# A nanobody interface with region 4 of a sigma factor 70 protein

The target was an RNA polymerase sigma factor 70 region 4 type 2 domain-containing protein from Actinomycetota, possibly represented by a single domain: MGPLDRVVHDEEQALVRAAFDRLADEDRELLELRVVFGLDAQNVGEMLGKQAGAVRTAQSRALGRLRSNLQEVGG

The starting binder was a 118-residue nanobody (VHH): QVQLVESGGGLVQAGGSLRLSCAASGSTISDSIIGWYRQAPGKQRDFLAVILPGGRTDYADSVKGRFTISRDNAKNTAYLQMNSLKVEDTAVYYCAAWNFRRGGRLYWGQGTQVTVSS

Structure prediction before any mutation:
């Protein structure tokens, strides 16, 4: 599954945007850097003060929280 | 409609400097994440630098210390200052912008060629 569903630009998904808006700033920033900008875990780690392994773990957790938010906003 | 236009590329001798510009129209960039990338023929597009809305930056190891990303919100333009250029820096350079609150779409420029001669 492509993170944030990279095809979102082809259609409006207000629910995804709302779920993304509910993320804590750290989760949102991490997903933007890793998924949208495609930075590798080491680069993101340098920006965020984490080792690459911790970035990958944090990304997995941030995606889990995004999925939970999608279920909530979708009702 | 958001549009990004890169400029400032060209031919430069090794050891020289160039400043690339990424002028945005159709939206402000003050609350956007801006990145610079490059692509040499036959290669994948490589990350170079990123600047967050709050001003934090990061760089690929290959350009750290030589390249500087910056932003001038009054001119709605981002920059990549490239110093100590090497032949291996030859590529097409692209800027990209993202703001999830403005549609959550990643916008790319058309690219500007940088050629470094020995």
């Amino acid at each position: 599954m492509g993170p944030l569903d990279r095809v979102v630009h082809d259609e409006e998904q207000a629910l995804v945007r709302a779920a993304f808006d509910r993320l804590a700033d750290e989760d949102r920033e991490l997903l933007e850097l890793r998924v949208v900008f495609g930075l590798d875990a080491q680069n993101v780690g340098e920006m965020l003060g984490k080792q690459a392994g911790a970035v990958r773990t944090a990304q997995s957790r941030a995606l889990g929280r995004l999925r939970s938010n999608l279920q909530e906003v979708g009702g | 409609q958001v549009q990004l236009v890169e400029s400032g590329g060209g031919l430069v001798q090794a050891g020289g400097s160039l400043r690339l510009s990424c002028a945005a129209s159709g939206s402000t960039i003050s609350d956007s994440i801006i990145g610079w990338y490059r692509q040499a023929p036959g290669k994948q597009r490589d990350f170079l630098a990123v600047i967050l809305p709050g001003g934090r930056t990061d760089y690929a190891d290959s350009v750290k210390g030589r390249f500087t990303i910056s932003r001038d919100n009054a001119k709605n333009t981002a920059y990549l200052q490239m110093n100590s250029l090497k032949v291996e820096d030859t590529a097409v350079y692209y800027c990209a912008a993202w703001n999830f609150r403005r549609g959550g779409r990643l916008y790319w420029g058309q690219g500007t060629q940088v050629t470094v001669s020995s």

The site was mostly helical. It ran from target Gln13, Val16, Arg17, Phe20 and Asp21, through Arg28, Glu29, Glu32 and the nonpolar Leu33, Val36 and Phe37, to Leu39 in a loop and the helical stretch from Asn43 to Leu48.

All structures and binding effects described here were computed and would need testing by experiment. Residues are numbered sequentially along each chain, without an antibody numbering scheme. Each step made one replacement in the parent, the best design up to that point.

## CDR2 and the target helix bearing Met47

The first step was D58T in the binder's CDR2. The starting design had no reliable pose, so Asp58 had no assignable contacts. The variant far outperformed it in silico and became the parent. Thr58 lay against target Met47. Threonine's methyl group probably suited that nonpolar side chain better than a carboxylate, which might also have been repelled by nearby target Glu46.

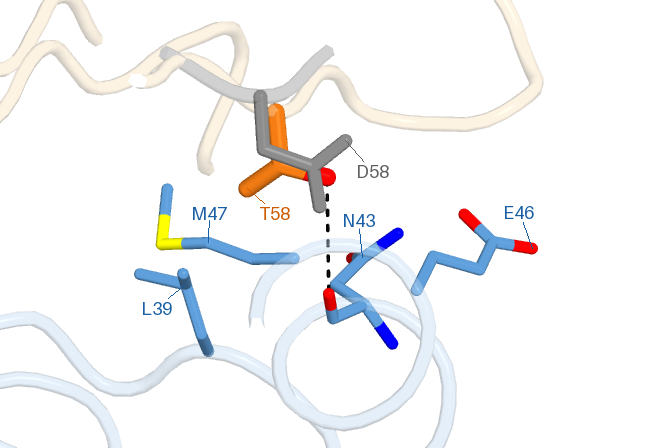
D58T near target Leu39, Asn43, Glu46 and Met47, with the old side chain in gray, the new one in orange and target residues in blue. Each close-up shows one of several predicted models, with close polar atoms joined by dashes; the discussion ignores those that don't recur across predictions.

L52F replaced a binder leucine that also rested on target Met47. It ranked far worse, and the prediction no longer settled on a pose. A larger, rigid ring may not have fitted the space that leucine occupied.

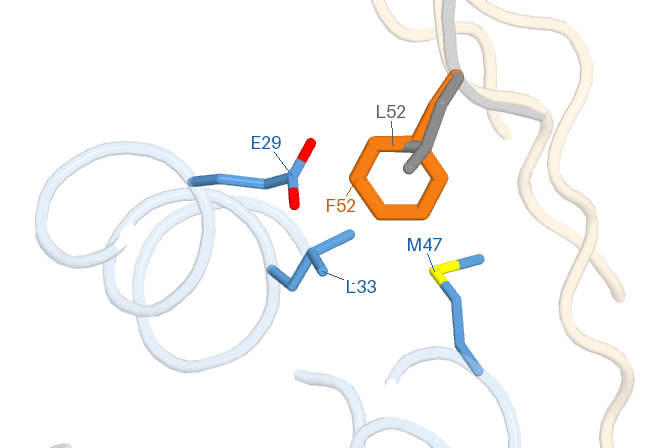
L52F laid onto the parent's pose, with target Glu29, Leu33 and Met47.

Binder Tyr59 made a backbone hydrogen bond to target Asn43. With Y59T, the ranking was essentially unchanged, and the parent was kept. Thr59 only grazed Asn43, suggesting that neither the ring nor that bond was critical.

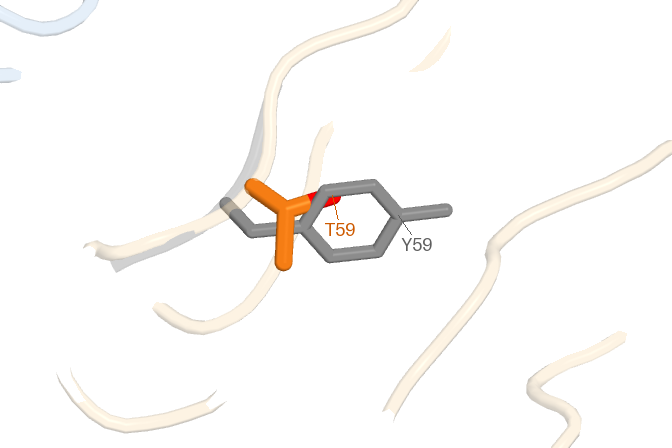
Y59T, with no target residue close enough to be drawn.

## Binder contacts from target Val36 to Met47

In CDR3, L106F enlarged a leucine that sat against target Val36 and Phe37. The replacement was computed to be highly unfavorable and left no dependable pose. This patch probably required a particular shape, which extra hydrophobic bulk could not supply.

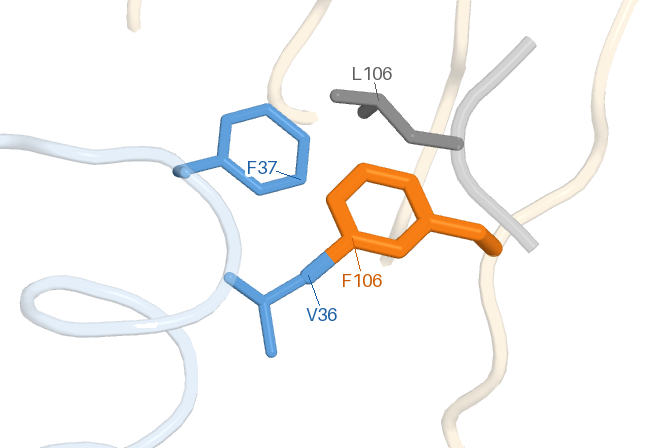
L106F beside target Val36 and Phe37.

T58Q exchanged the binder threonine touching target Met47 for glutamine. This variant underperformed the parent by a wide margin in silico, and its placement became uncertain. Since both aspartate and glutamine fared poorly here, removing the charge was apparently not enough. Threonine's compact, branched, partly nonpolar side chain seemed to matter.

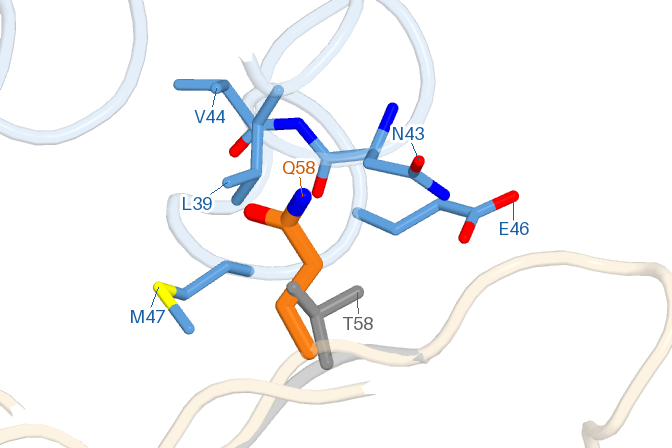
T58Q laid onto the parent's pose, with target Leu39, Asn43, Val44, Glu46 and Met47.

Y59Q again replaced the binder tyrosine linked through the backbone to target Asn43. It ranked level with the parent and was not retained. The hydrogen bond persisted, while binder Val50 gained contact with target Leu33 and binder Leu52 with target Glu29. These additions brought no evident advantage.

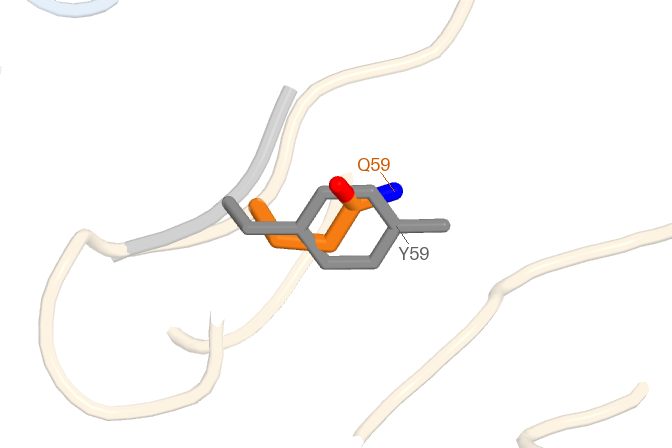
Y59Q, with no target residue within drawing distance.

Binder Trp98 in CDR3 lay against target Glu32, Val36 and Phe37 and hydrogen-bonded to Glu32. W98Y was computed to be neutral, so tryptophan stayed. Tyr98 covered the same residues without the hydrogen bond, which suggested that aromatic packing was the main contribution of this position.

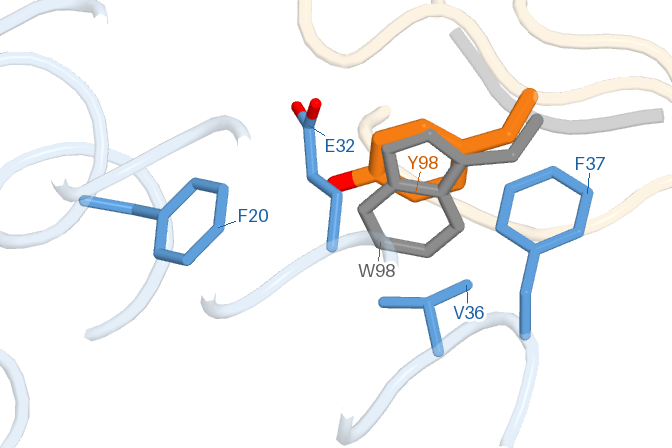
W98Y among target Phe20, Glu32, Val36 and Phe37.

Y59L put an aliphatic side chain at the binder position that bonded to target Asn43. The variant performed like the parent in silico and was set aside. The backbone bond remained, and binder Val50 again reached target Leu33. Tyrosine, threonine, glutamine and leucine thus ranked alike, as expected for a side chain contributing little to the interface.

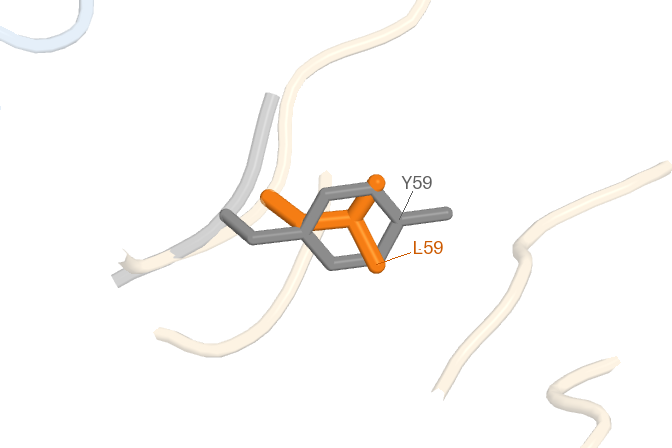
Y59L, with no target residue near enough to appear.

## CDR1, CDR3 and the surface around target Glu32

I33M replaced a CDR1 isoleucine in contact with target Glu32 and Phe37. The ranking hardly moved, and the parent stood. Met33 kept those contacts and extended to target Glu29, but a nonpolar side chain probably gained little by brushing an acidic one.

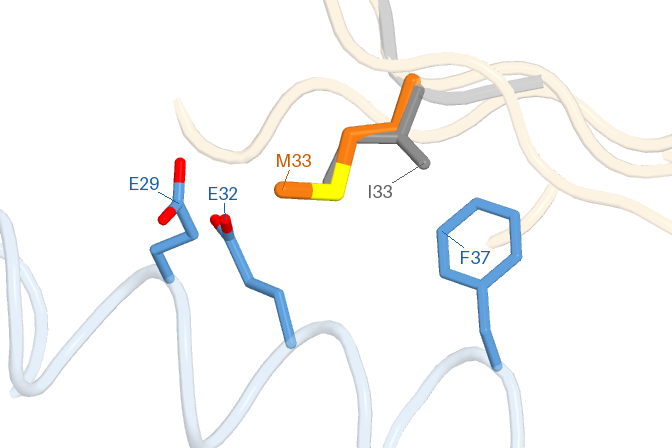
I33M beside target Glu29, Glu32 and Phe37.

Binder Phe100 in CDR3 nestled against target Phe20, Asp21 and Arg28. Its replacement in F100I was computed to be unfavorable. Ile100 lost those contacts and only skimmed target Glu32. The shorter, branched side chain apparently lacked the reach and flat face with which a ring could meet Phe20 and Arg28.

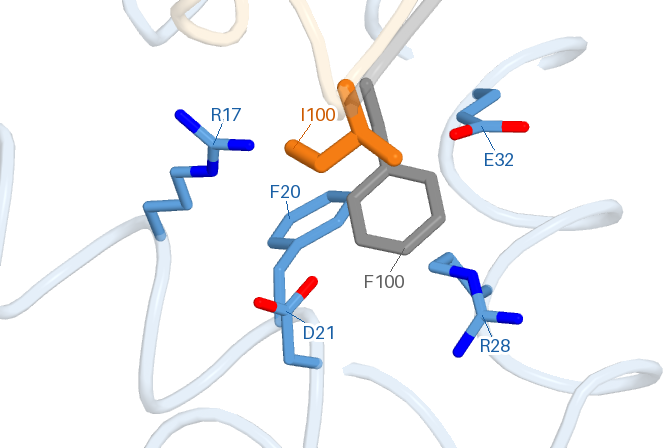
F100I with target Arg17, Phe20, Asp21, Arg28 and Glu32.

F100Y added a hydroxyl to the same binder ring, between target Phe20, Asp21 and Arg28. It ranked better and was carried forward alongside Thr58. Tyr100 preserved the packing, extended it to target Arg17 and formed a hydrogen bond to Asp21. Binder Leu52 also gained contact with target Glu29. The likely advantage was that tyrosine kept the aromatic face while offering a donor to the neighboring carboxylate.

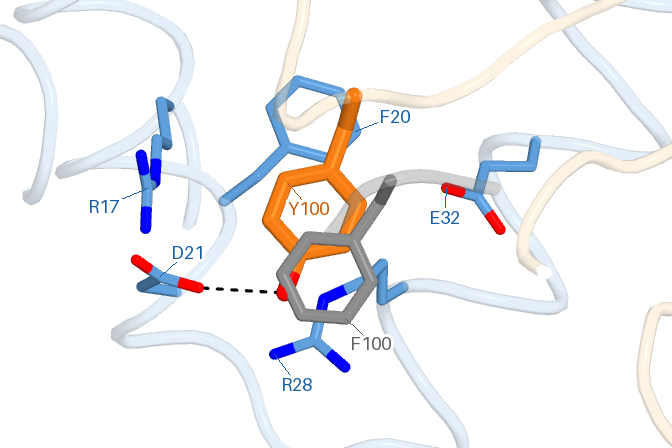
F100Y with target Arg17, Phe20, Asp21, Arg28 and Glu32.

I34V shortened a CDR1 isoleucine that made only marginal contact with target Phe37. It was computed to make no real difference and was not adopted. Val34 was equally peripheral, so the missing carbon had probably done little at the interface.

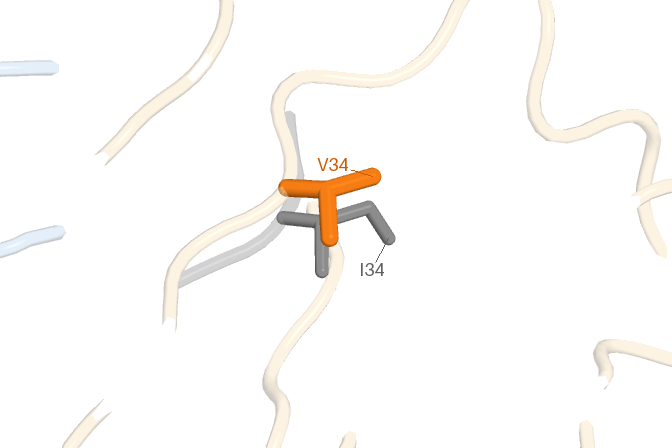
I34V, with no target residue close enough to be shown.

## CDR3 and the target from Gln13 to Phe37

L106A trimmed the binder leucine resting on target Val36 and Phe37. In silico, the variant underperformed severely. The modelled pose shifted: binder Ala106 and Trp108 now met target Leu4, and binder Trp98 lost a contact with target Phe20. Alanine was probably too small to hold the original patch. Together with L106F, this pointed to a narrow size requirement that leucine met.

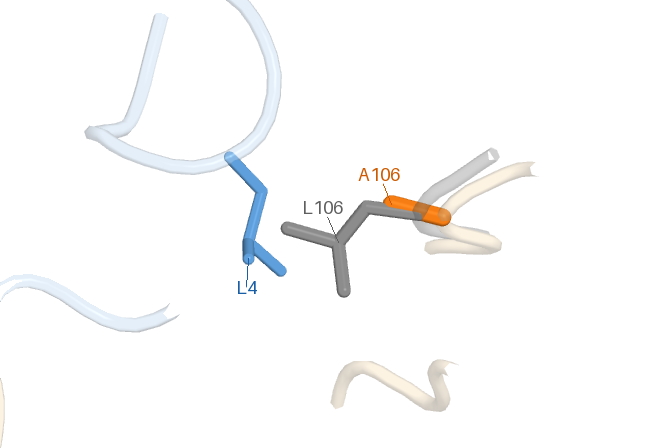
L106A near target Leu4, with the old binder laid onto the new pose.

Binder Gly103 lay just within reach of target Gln13. G103D ranked about the same as the parent, which was kept. Asp103 scarcely touched Gln13 either, so the added charge presumably remained in solvent.

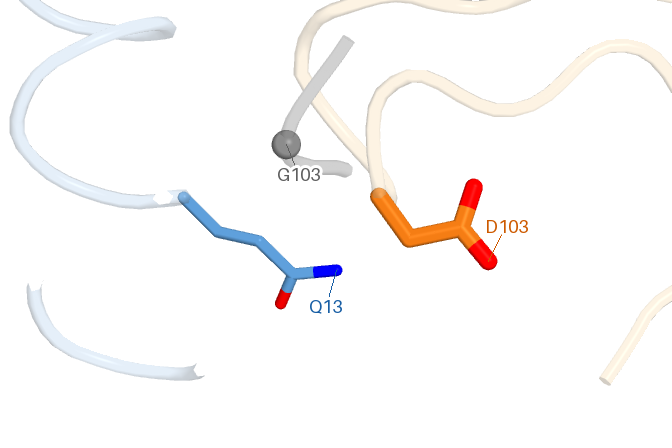
G103D near target Gln13.

R101Y replaced a binder arginine that formed a salt bridge with target Asp21 and pressed against target Arg17, despite their like charges. The variant ranked worse. Tyr101 instead hydrogen-bonded to target Arg28, and the pose adjusted. Binder Val50 reached target Met47, binder Thr58 met target Asn43, and binder Gly103 made a backbone hydrogen bond to target Arg17, while binder Leu52 left target Glu29. Losing the salt bridge may have outweighed these gains and the relief of repulsion, although so many shifts left the cause uncertain.

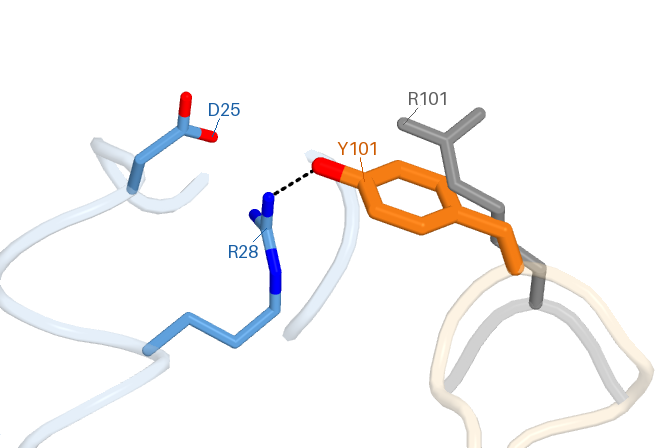
R101Y near target Asp25 and Arg28, with the old binder laid onto the new pose.

G104L added a side chain where a binder glycine made slight contact with target Val16. It outperformed the parent in silico and was retained. Leu104 lay along target Gln13, Val16 and Arg17, although binder Trp98 lost contact with target Phe20. Leucine probably covered helix surface that glycine had left exposed, including Val16 and the aliphatic portions of its polar neighbors.

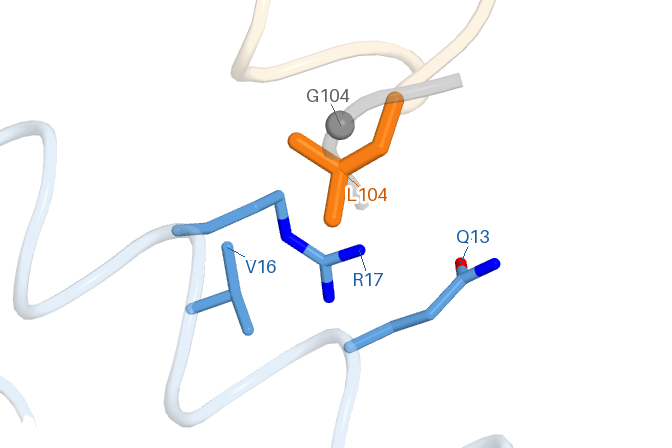
G104L against target Gln13, Val16 and Arg17.

## The interface as a whole

The best design combined D58T, F100Y and G104L. It ranked far better than the start and had a confidently predicted interface.

Its sequence was: QVQLVESGGGLVQAGGSLRLSCAASGSTISDSIIGWYRQAPGKQRDFLAVILPGGRTTYADSVKGRFTISRDNAKNTAYLQMNSLKVEDTAVYYCAAWNYRRGLRLYWGQGTQVTVSS

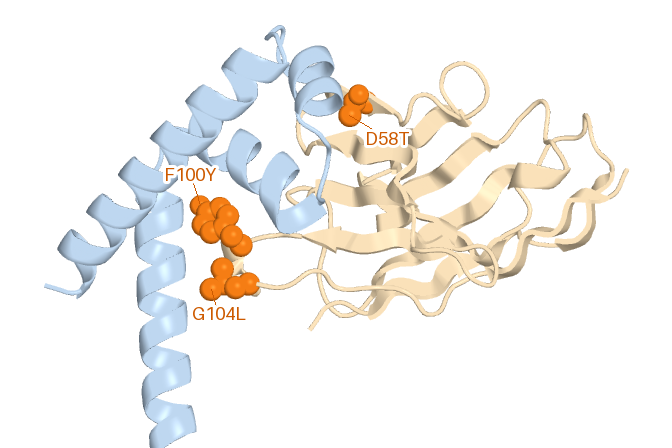
The whole final complex, with the target in pale blue, the binder in pale orange and side chains differing from the start as orange spheres.

The modelled interface centered on the hydrophobic patch of target Leu33, Val36, Phe37 and Leu39, covered by binder Ile33, Tyr37, Phe47, Val50, Leu52, Trp98 and Leu106. Binder Tyr37 and Arg56 hydrogen-bonded to the backbone of target Phe37 and Met47, respectively. Target Glu46 formed a salt bridge with binder Lys64 but also lay near the like-charged binder Asp61. None of these polar contacts was tested.

Across the patch and at target Met47, the predictions favored a close fit: leucine at binder positions 52 and 106, threonine at 58, and either tryptophan or tyrosine at 98. Toward the target's N-terminal helix, they favored tyrosine at 100 for packing on Phe20 and Arg28 and bonding to Asp21, and leucine at 104 over Val16. Arginine was preferred to tyrosine at 101, although it was not among the final model's main contacts. Binder positions 33, 34, 59 and 103 tolerated the replacements tried. The predictions argued against phenylalanine at 52 or 106, alanine at 106, aspartate or glutamine at 58, and loss of the aromatic ring at 100.